Editing a minibinder against a head decoration protein

The target was a head decoration protein from Pseudomonadota, or possibly one domain of it, and the binder was a helical miniprotein of 64 residues.

Target sequence: MYAQIKTEGTYTPDALFAGETDDVVAKKIVVLGGGGVLARGAVLGKITASGKLVLSVSAANDGSEVPYAILADDDVDASGADVEAMAYFNGPFNAAALTFGDGHTAASTFDALRDKGIFLV

Starting binder: SELKRRRKALLRSARRLLKRIRKSPRAVRRARKLIKKIKEAKDDDIRSYEVLVRDFAREVLRKQ

In silico complex, binder last:
């Protein structure tokens, strides 16, 4: 039962990264409310008009259909209001640990993510 | 302020990690760079470094 046990020097194993994290950039972003709960490793797209992020779904037509960043926080609950969260903007990720929205796969998103410096391994 | 306290706690965490990885010169060098960045960061960026320290620790302790 280790949902959120964190102390300095004690970390839950996770396989999100496929390499060293020295040059990874994490920044605050806003997840648009109404989309539900997002897990760490969700592949996010950016809505062009607002700059807010949502799970990237291939059928979208507001800019968020293009993968943009990877969610860094555990269990971001955007079912109601907008939520401030942390996201990664680059780095080497284990594709098997990511959550893709409908219509997206590691293969279909590889080039768009690579163009942003996010490398699926 | 809260961010000042969080920065101080984060530096303590990173320094404790540095002691645990002393036998890896490359990991030590990486940790020292991260500590310098935390010291120089704006208050608004401390949340970013909390994430990055967590990620670094998971990476370097996973191999032990």
């Amino acid at each position: 039962m280790y949902a959120q046990i964190k102390t300095e020097g004690t970390y839950t194993p996770d396989a999100l990264f496929a390499g060293e994290t020295d040059d990874v950039v994490a920044k605050k972003i806003v997840v648009l409310g109404g989309g539900g709960v997002l897990a760490r490793g969700a592949v996010l797209g950016k809505i062009t008009a607002s700059g807010k992020l949502v799970l990237s779904v291939s059928a979208a037509n507001d800019g968020s259909e293009v993968p943009y960043a990877i969610l860094a926080d555990d269990d971001v609950d955007a079912s109601g209001a907008d939520v401030e969260a942390m996201a990664y903007f680059n780095g080497p990720f284990n594709a098997a640990a990511l959550t893709f929205g409908d219509g997206h796969t590691a293969a279909s998103t590889f080039d768009a993510l690579r163009d942003k410096g996010i490398f699926l391994v | 302020s809260e961010l000042k306290r969080r920065r101080k706690a984060l530096l303590r965490s990173a320094r404790r990690l540095l002691k645990r990885i002393r036998k890896s010169p490359r990991a030590v060098r990486r940790a020292r760079k991260l500590i310098k960045k935390i010291k120089e960061a704006k208050d608004d960026d401390i949340r970013s470094y909390e994430v990055l320290v967590r990620d670094f620790a998971r990476e370097v302790l996973r191999k032990q």

The site combined strands and loops. The target's strands contributed A26, K27, K28, E84, A85, M86 and Y88, and its loops contributed Y11, D14, F17, E20, T21, D22, V24, R40, A72 and D73. The binder met this surface mainly with its third helix, joined by R26 and R30 from its second.

All structures and outcomes here were computed, and none was measured in an experiment. A script chose the edits, which were always in the binder. Each mutant was built from, and compared with, the best design up to that point, called the template.

1. The edits S to N at position 24 and R to E at position 58 were together predicted to strengthen binding. Position 24, in a loop, had no lasting contact with the target in either form. On the third helix, R58 had sat near the target's R40, positive beside positive, whereas E58 made no persistent contact. Relief of that repulsion was a plausible reason for the gain, although neither edit was tested alone. This mutant became the template.

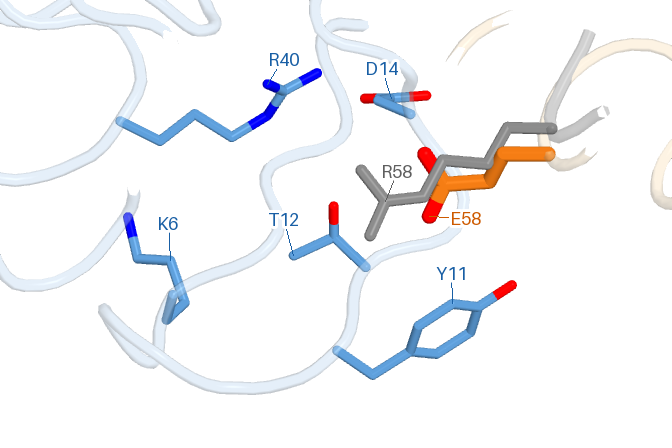
R to E at position 58, with the old side chain in gray, the new one in orange and the target's K6, Y11, T12, D14 and R40 in blue. Throughout, dashed lines are the polar contacts of just the one model drawn; the description keeps to bonds found in a majority of the models.

2. With D to E at position 45 and F to H at position 56, binding was predicted to weaken greatly. Both positions lay on the third helix, where D45 had formed a salt bridge with the target's K27 and F56 had only grazed the target's T21. The mutant could not be placed reliably on the target. A longer acid may have fitted the bridge poorly, or the more polar histidine may have unsettled the binder itself.

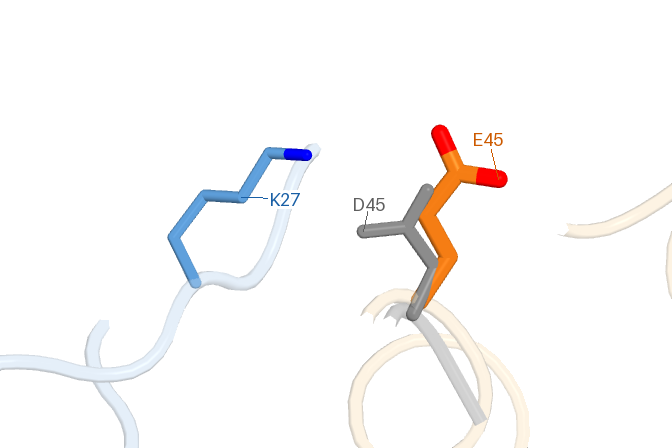
D to E at position 45, laid onto the template's pose, with the target's K27.

3. The single edit R to M at position 30 was predicted to weaken binding sharply. From the second helix, R30 had rested against the target's E20 and D22 and formed salt bridges with them. Methionine offered a long side chain without the charge, and no trustworthy complex emerged. This acidic loop apparently needed a positive partner.

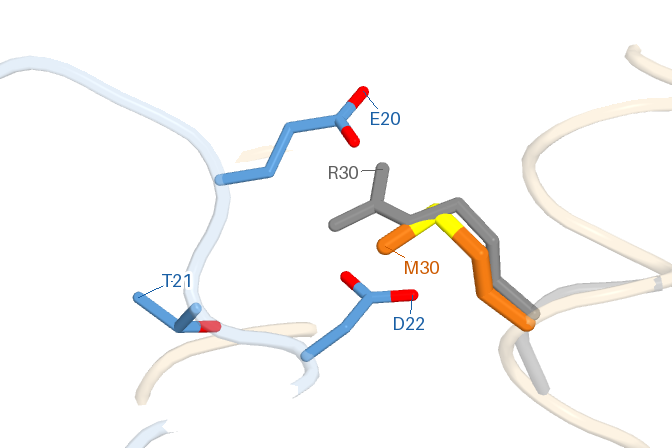
R to M at position 30, laid onto the template's pose, with the target's E20, T21 and D22.

4. Combining V to I at position 51 with E to N at position 59 was predicted to weaken binding severely. On the third helix, V51 had nestled against the target's M86 and Y88, while E59 had lain against the target's E20 despite their shared negative charge. One edit added bulk and the other gave up length and charge. The mutant's position on the target was uncertain, and this pairing could not show which edit was responsible.

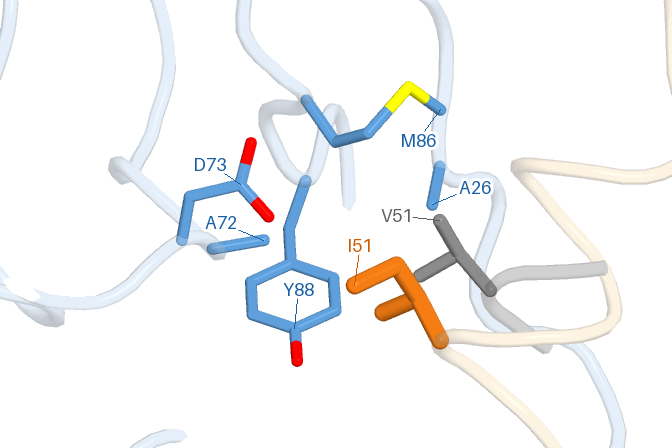
V to I at position 51, with the target's A26, A72, D73, M86 and Y88.

5. For S to I at position 48, the prediction was much weaker binding. The hydroxyl of S48 had made a hydrogen bond to the backbone of the target's A26. Isoleucine touched A26 and M86 but could not supply that bond. The binder's D45 also lost its bridge to K27, and its L52 left V24 and A26, although its E59 gained a hydrogen bond to the backbone of T21. The bulkier residue seemed to have nudged the helix out of its seat.

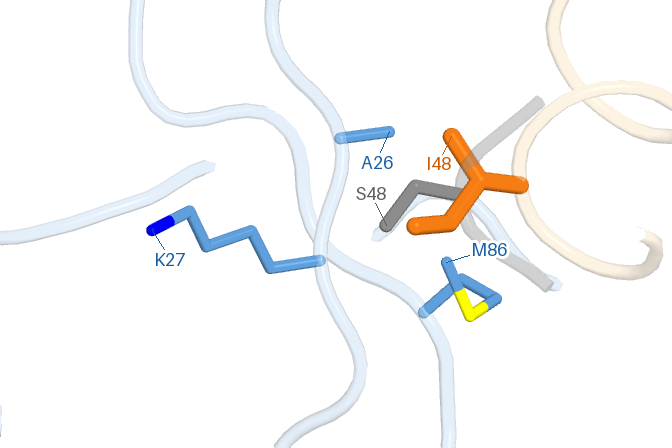
S to I at position 48, with the target's A26, K27 and M86.

6. The edits R to Y at position 54 and E to L at position 59 were predicted to weaken binding by a wide margin. Although close to the target's positive R40, the binder's R54 had made hydrogen bonds to Y88 and the backbone of A72. Tyrosine probably could not reproduce that reach, while leucine put a greasy side chain where E59 had met the target's E20. With no dependable model of the complex, either edit could have been the cause.

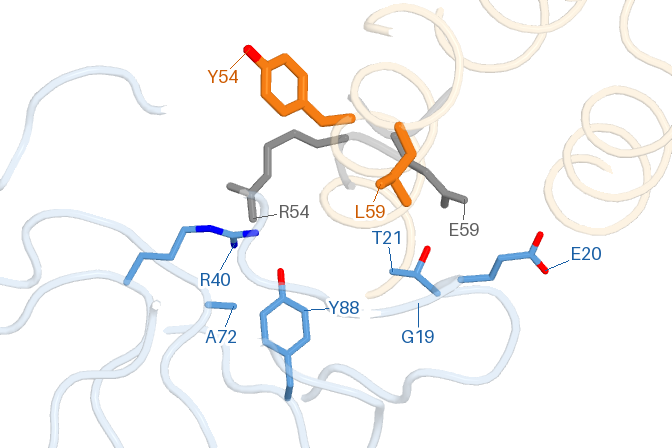
R to Y at position 54 and E to L at position 59, laid onto the template's pose, with the target's G19, E20, T21, R40, A72 and Y88.

7. Changing R to E at position 62 was predicted to weaken binding. Near the end of the third helix, R62 had merely brushed the target's P13 and A15, and glutamate kept no regular contact. Such faint contacts explained little, though a negative charge may have been unwelcome near the target's D14.

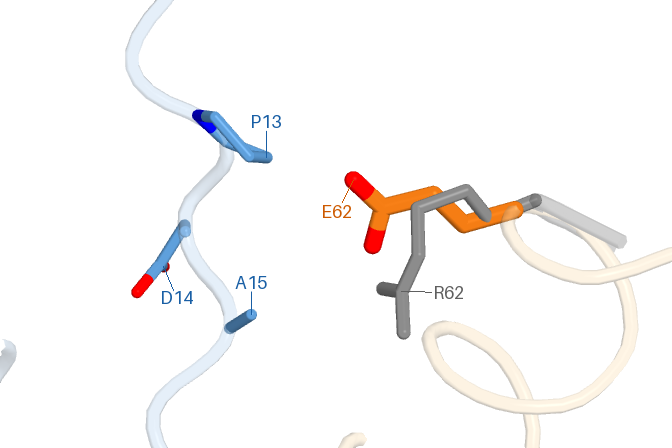
R to E at position 62, with the target's P13, D14 and A15.

8. With R to M at position 47, binding was predicted to stay about the same. R47 had formed salt bridges with the target's D73 and E84 and leaned on M86. Methionine gave up the bridges but lay against M86 and K28, and the binder's K37 gained a hydrogen bond to the backbone of the target's D22. These contacts may have offset the loss, or the bridges may have contributed little. The edit was not carried forward.

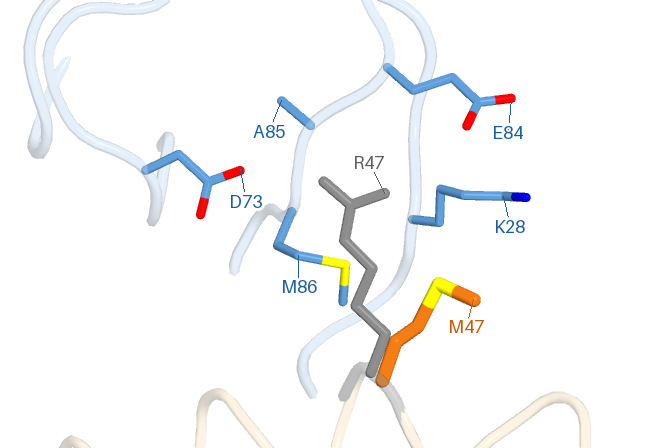
R to M at position 47, with the target's K28, D73, E84, A85 and M86.

9. The pair D to N at position 55 and R to A at position 62 was predicted to weaken binding drastically. In the middle of the third helix, D55 had sat against the target's F17 and Y88, with a hydrogen bond to Y88 and a salt bridge to R40. Asparagine kept the shape but dropped the charge, and the mutant found no convincing placement. The lost charge was the likelier cause, since R62 had only skimmed the target, but the preceding edit at 62 had shown that this position could matter too.

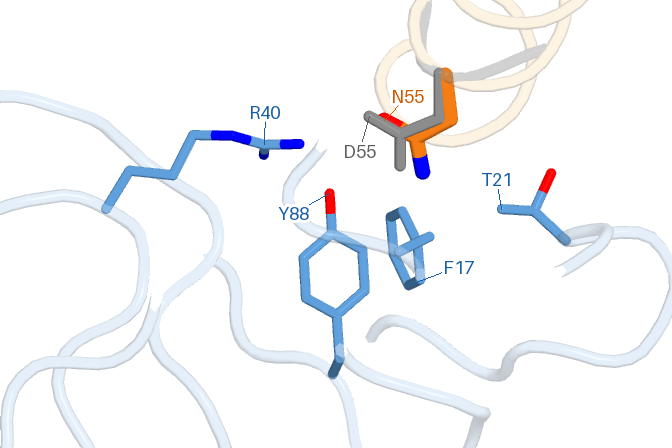
D to N at position 55, laid onto the template's pose, with the target's F17, T21, R40 and Y88.

10. Weaker binding was predicted for V to M at position 51 together with L to V at position 52. M51 kept the target's M86 and Y88 and also reached A26 and A72. The shorter V52, however, left the target's V24 and A26 for D22. The binder's K37 gained a salt bridge to D23, and its F56 met D22 and made a backbone hydrogen bond with T21. These additions may have reflected a shifted helix that no longer covered the nonpolar V24.

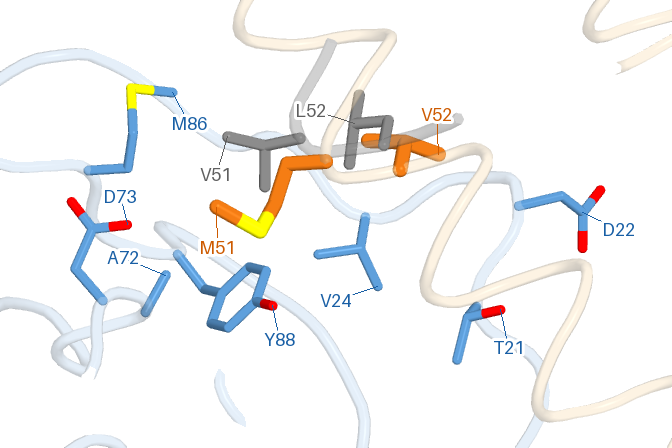
V to M at position 51 and L to V at position 52, with the target's T21, D22, V24, A72, D73, M86 and Y88.

11. The edits D to Q at position 45 and L to F at position 52 were predicted to weaken binding substantially. The neutral Q45 lost the salt bridge to the target's K27. F52, like valine before it, traded V24 and A26 for the acidic D22, while the binder's V51 picked up A26. Leucine thus seemed to fit better than a smaller or a larger residue, although both comparisons involved another edit.

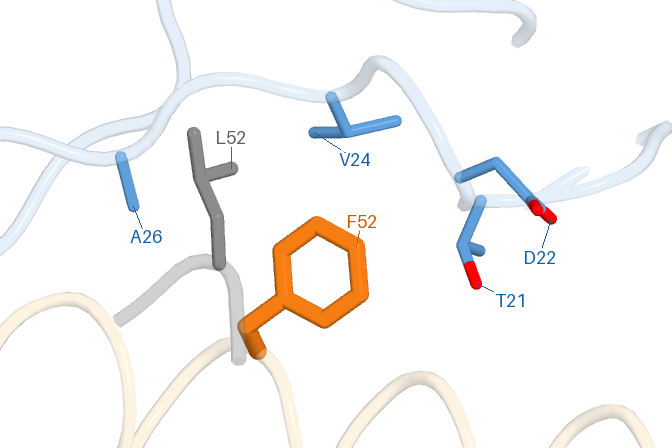
L to F at position 52, with the target's T21, D22, V24 and A26.

12. On its own, S to W at position 48 was predicted to weaken binding greatly. Tryptophan replaced the hydroxyl that had bonded to the backbone of the target's A26 with a large ring system, and no credible complex resulted. Together with the isoleucine mutant, this suggested a tight spot suited to a small polar side chain.

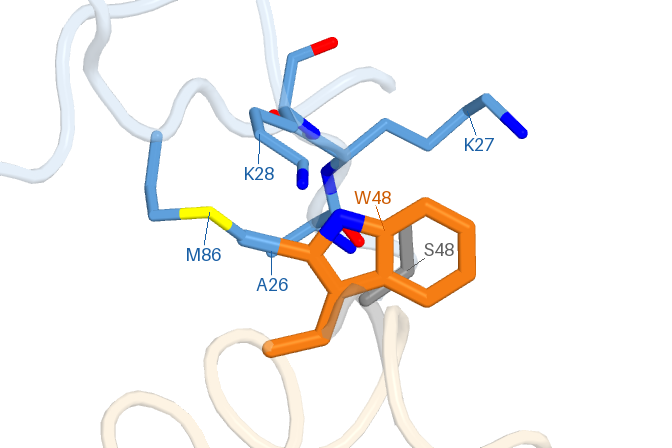
S to W at position 48, with the target's A26, K27, K28 and M86.

13. The edit E to Q at position 59 was predicted to weaken binding. Glutamine removed the apparent repulsion with the target's E20 and made a hydrogen bond to the backbone of G19, but it no longer lay against E20. That contact may have been worth more than the repulsion cost, or the charge may have helped the strongly basic binder hold its shape.

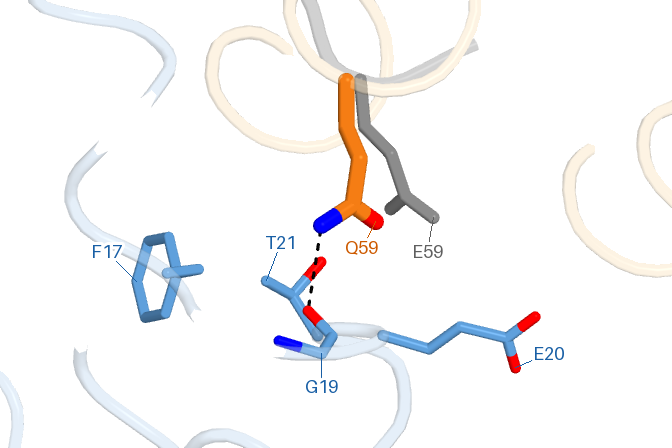
E to Q at position 59, with the target's F17, G19, E20 and T21.

14. Made alone, V to I at position 51 was predicted to leave binding essentially unchanged. Isoleucine met the target's M86 and Y88 just as valine had, so there was evidently room for the extra carbon. This pointed to E to N at position 59 as the likely source of the loss in mutant 4. The template kept its valine.

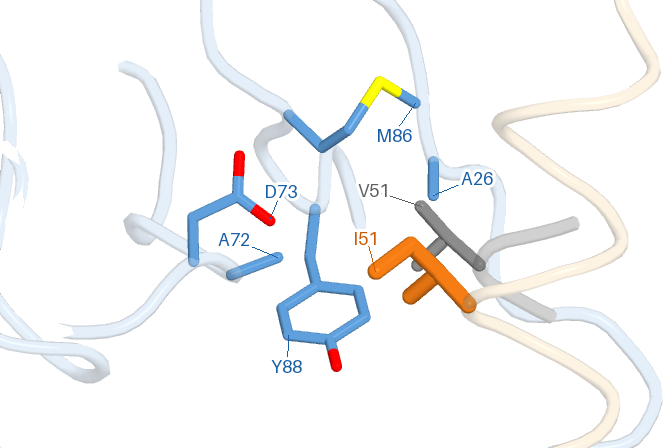
V to I at position 51, with the target's A26, A72, D73, M86 and Y88.

15. Binding was predicted to weaken steeply with E to A at position 59. Alanine removed both the charge and most of the side chain that had touched the target's E20, and the binder's placement became unreliable. Since glutamine had cost less, the length of a polar side chain probably mattered here along with its charge.

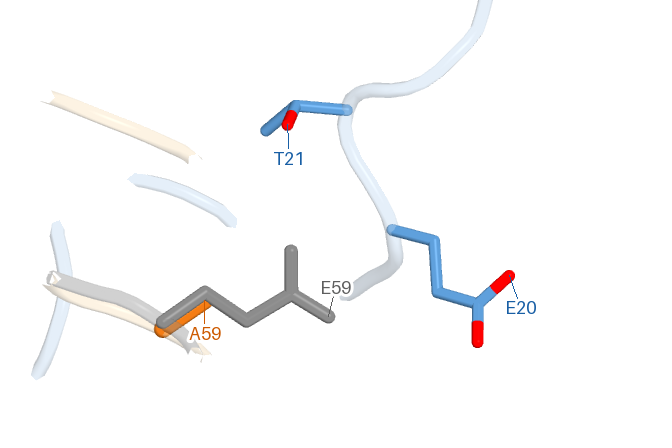
E to A at position 59, laid onto the template's pose, with the target's E20 and T21.

16. Together, R to M at position 54 and F to Y at position 56 were predicted to weaken binding heavily. Methionine could not make the hydrogen bonds from R54 to the target's A72 and Y88, and tyrosine added a hydroxyl to a ring that had scarcely reached T21. The complex could not be modelled with confidence. Each position had now featured in large losses with different replacements, but neither had been edited alone.

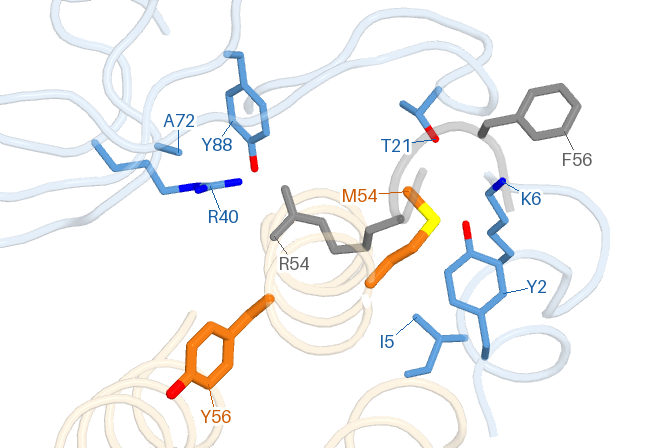
R to M at position 54 and F to Y at position 56, with the target's Y2, I5, K6, T21, R40, A72 and Y88.

17. The edit V to F at position 53 was predicted to strengthen binding. Neither residue at this third-helix position kept contact with the target. Elsewhere, the binder's K37 gained a hydrogen bond to the backbone of the target's D22, while its R30 stopped pressing against D22 but kept the salt bridge. The contacts gave no direct explanation, though the larger ring may have improved packing between the binder's own helices. This mutant became the template.

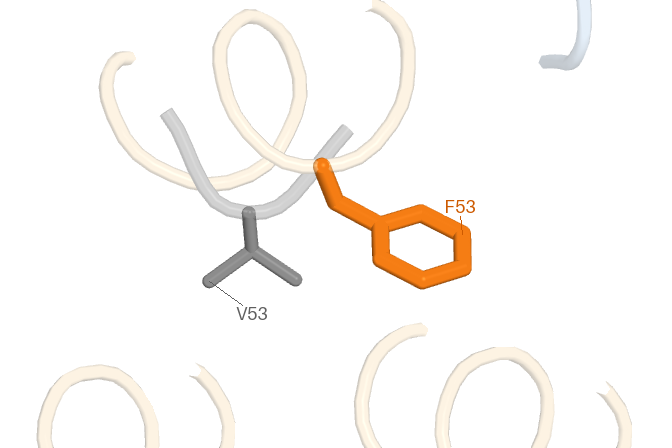
V to F at position 53, with no target residue near enough to be drawn.

18. For E to A at position 58 with K to R at position 63, little change in binding was predicted. Alanine removed a negative charge near the target's D14, and R63 formed a salt bridge with the target's E20, which lysine had hardly reached. Both changes looked favorable but brought no net gain. The tolerance of alanine fitted the idea that losing arginine at 58 had mattered more than gaining glutamate. Neither edit was kept.

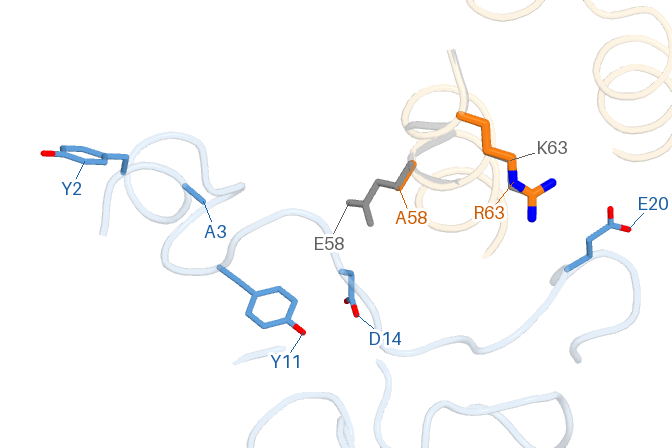
E to A at position 58 and K to R at position 63, with the target's Y2, A3, Y11, D14 and E20.

19. Changing V to L at position 51 was predicted to leave binding much as it was. Leucine stayed against the target's Y88 but exchanged M86 for A72, and the binder's E58 no longer sat near the target's D14. This patch appeared to accept several aliphatic shapes without rewarding extra size. The template was retained.

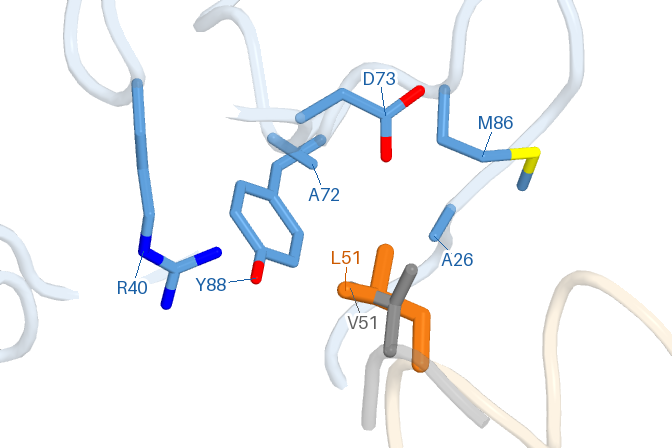
V to L at position 51, with the target's A26, R40, A72, D73, M86 and Y88.

The best design overall was mutant 17, which carried S to N at position 24, V to F at position 53 and R to E at position 58. It was predicted to bind far more strongly than the starting design, and its interface was modelled with confidence.

Final binder: SELKRRRKALLRSARRLLKRIRKNPRAVRRARKLIKKIKEAKDDDIRSYEVLFRDFAEEVLRKQ

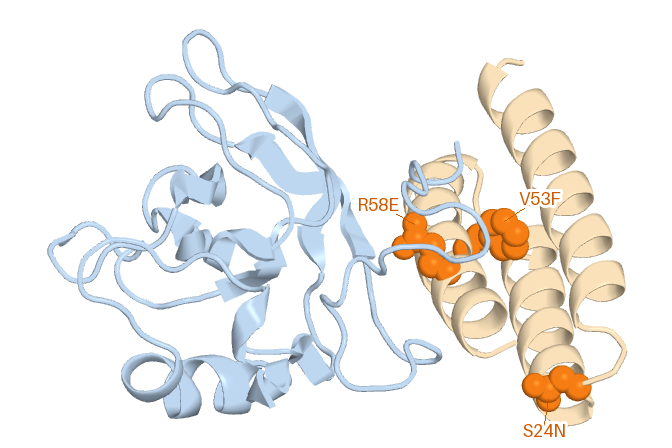
The whole final complex, with the target in pale blue, the binder in pale orange and the side chains that differ from the start as orange spheres.

For this target, the predictions favored a third helix laid across the strands and loops, with support from the second. Single edits gave the clearest evidence: arginine at binder position 30 for the target's E20 and D22, a small serine at 48 for the backbone of A26, and glutamate at 59 despite its closeness to E20. Paired edits suggested, less firmly, keeping aspartate at 45 for K27, leucine at 52 for V24 and A26, arginine at 54, aspartate at 55 for R40 and Y88, and phenylalanine at 56.

There was more freedom at 51, where valine, isoleucine and leucine all suited the patch around the target's Y88, and at 47, where methionine could stand in for arginine. The predicted gains came with phenylalanine at 53, away from the target, and with the pair of edits that removed arginine from 58, near the target's R40. The predictions argued against bulk at 48, a neutral residue at 30, an acid at 62, and neutralizing or shortening the glutamate at 59.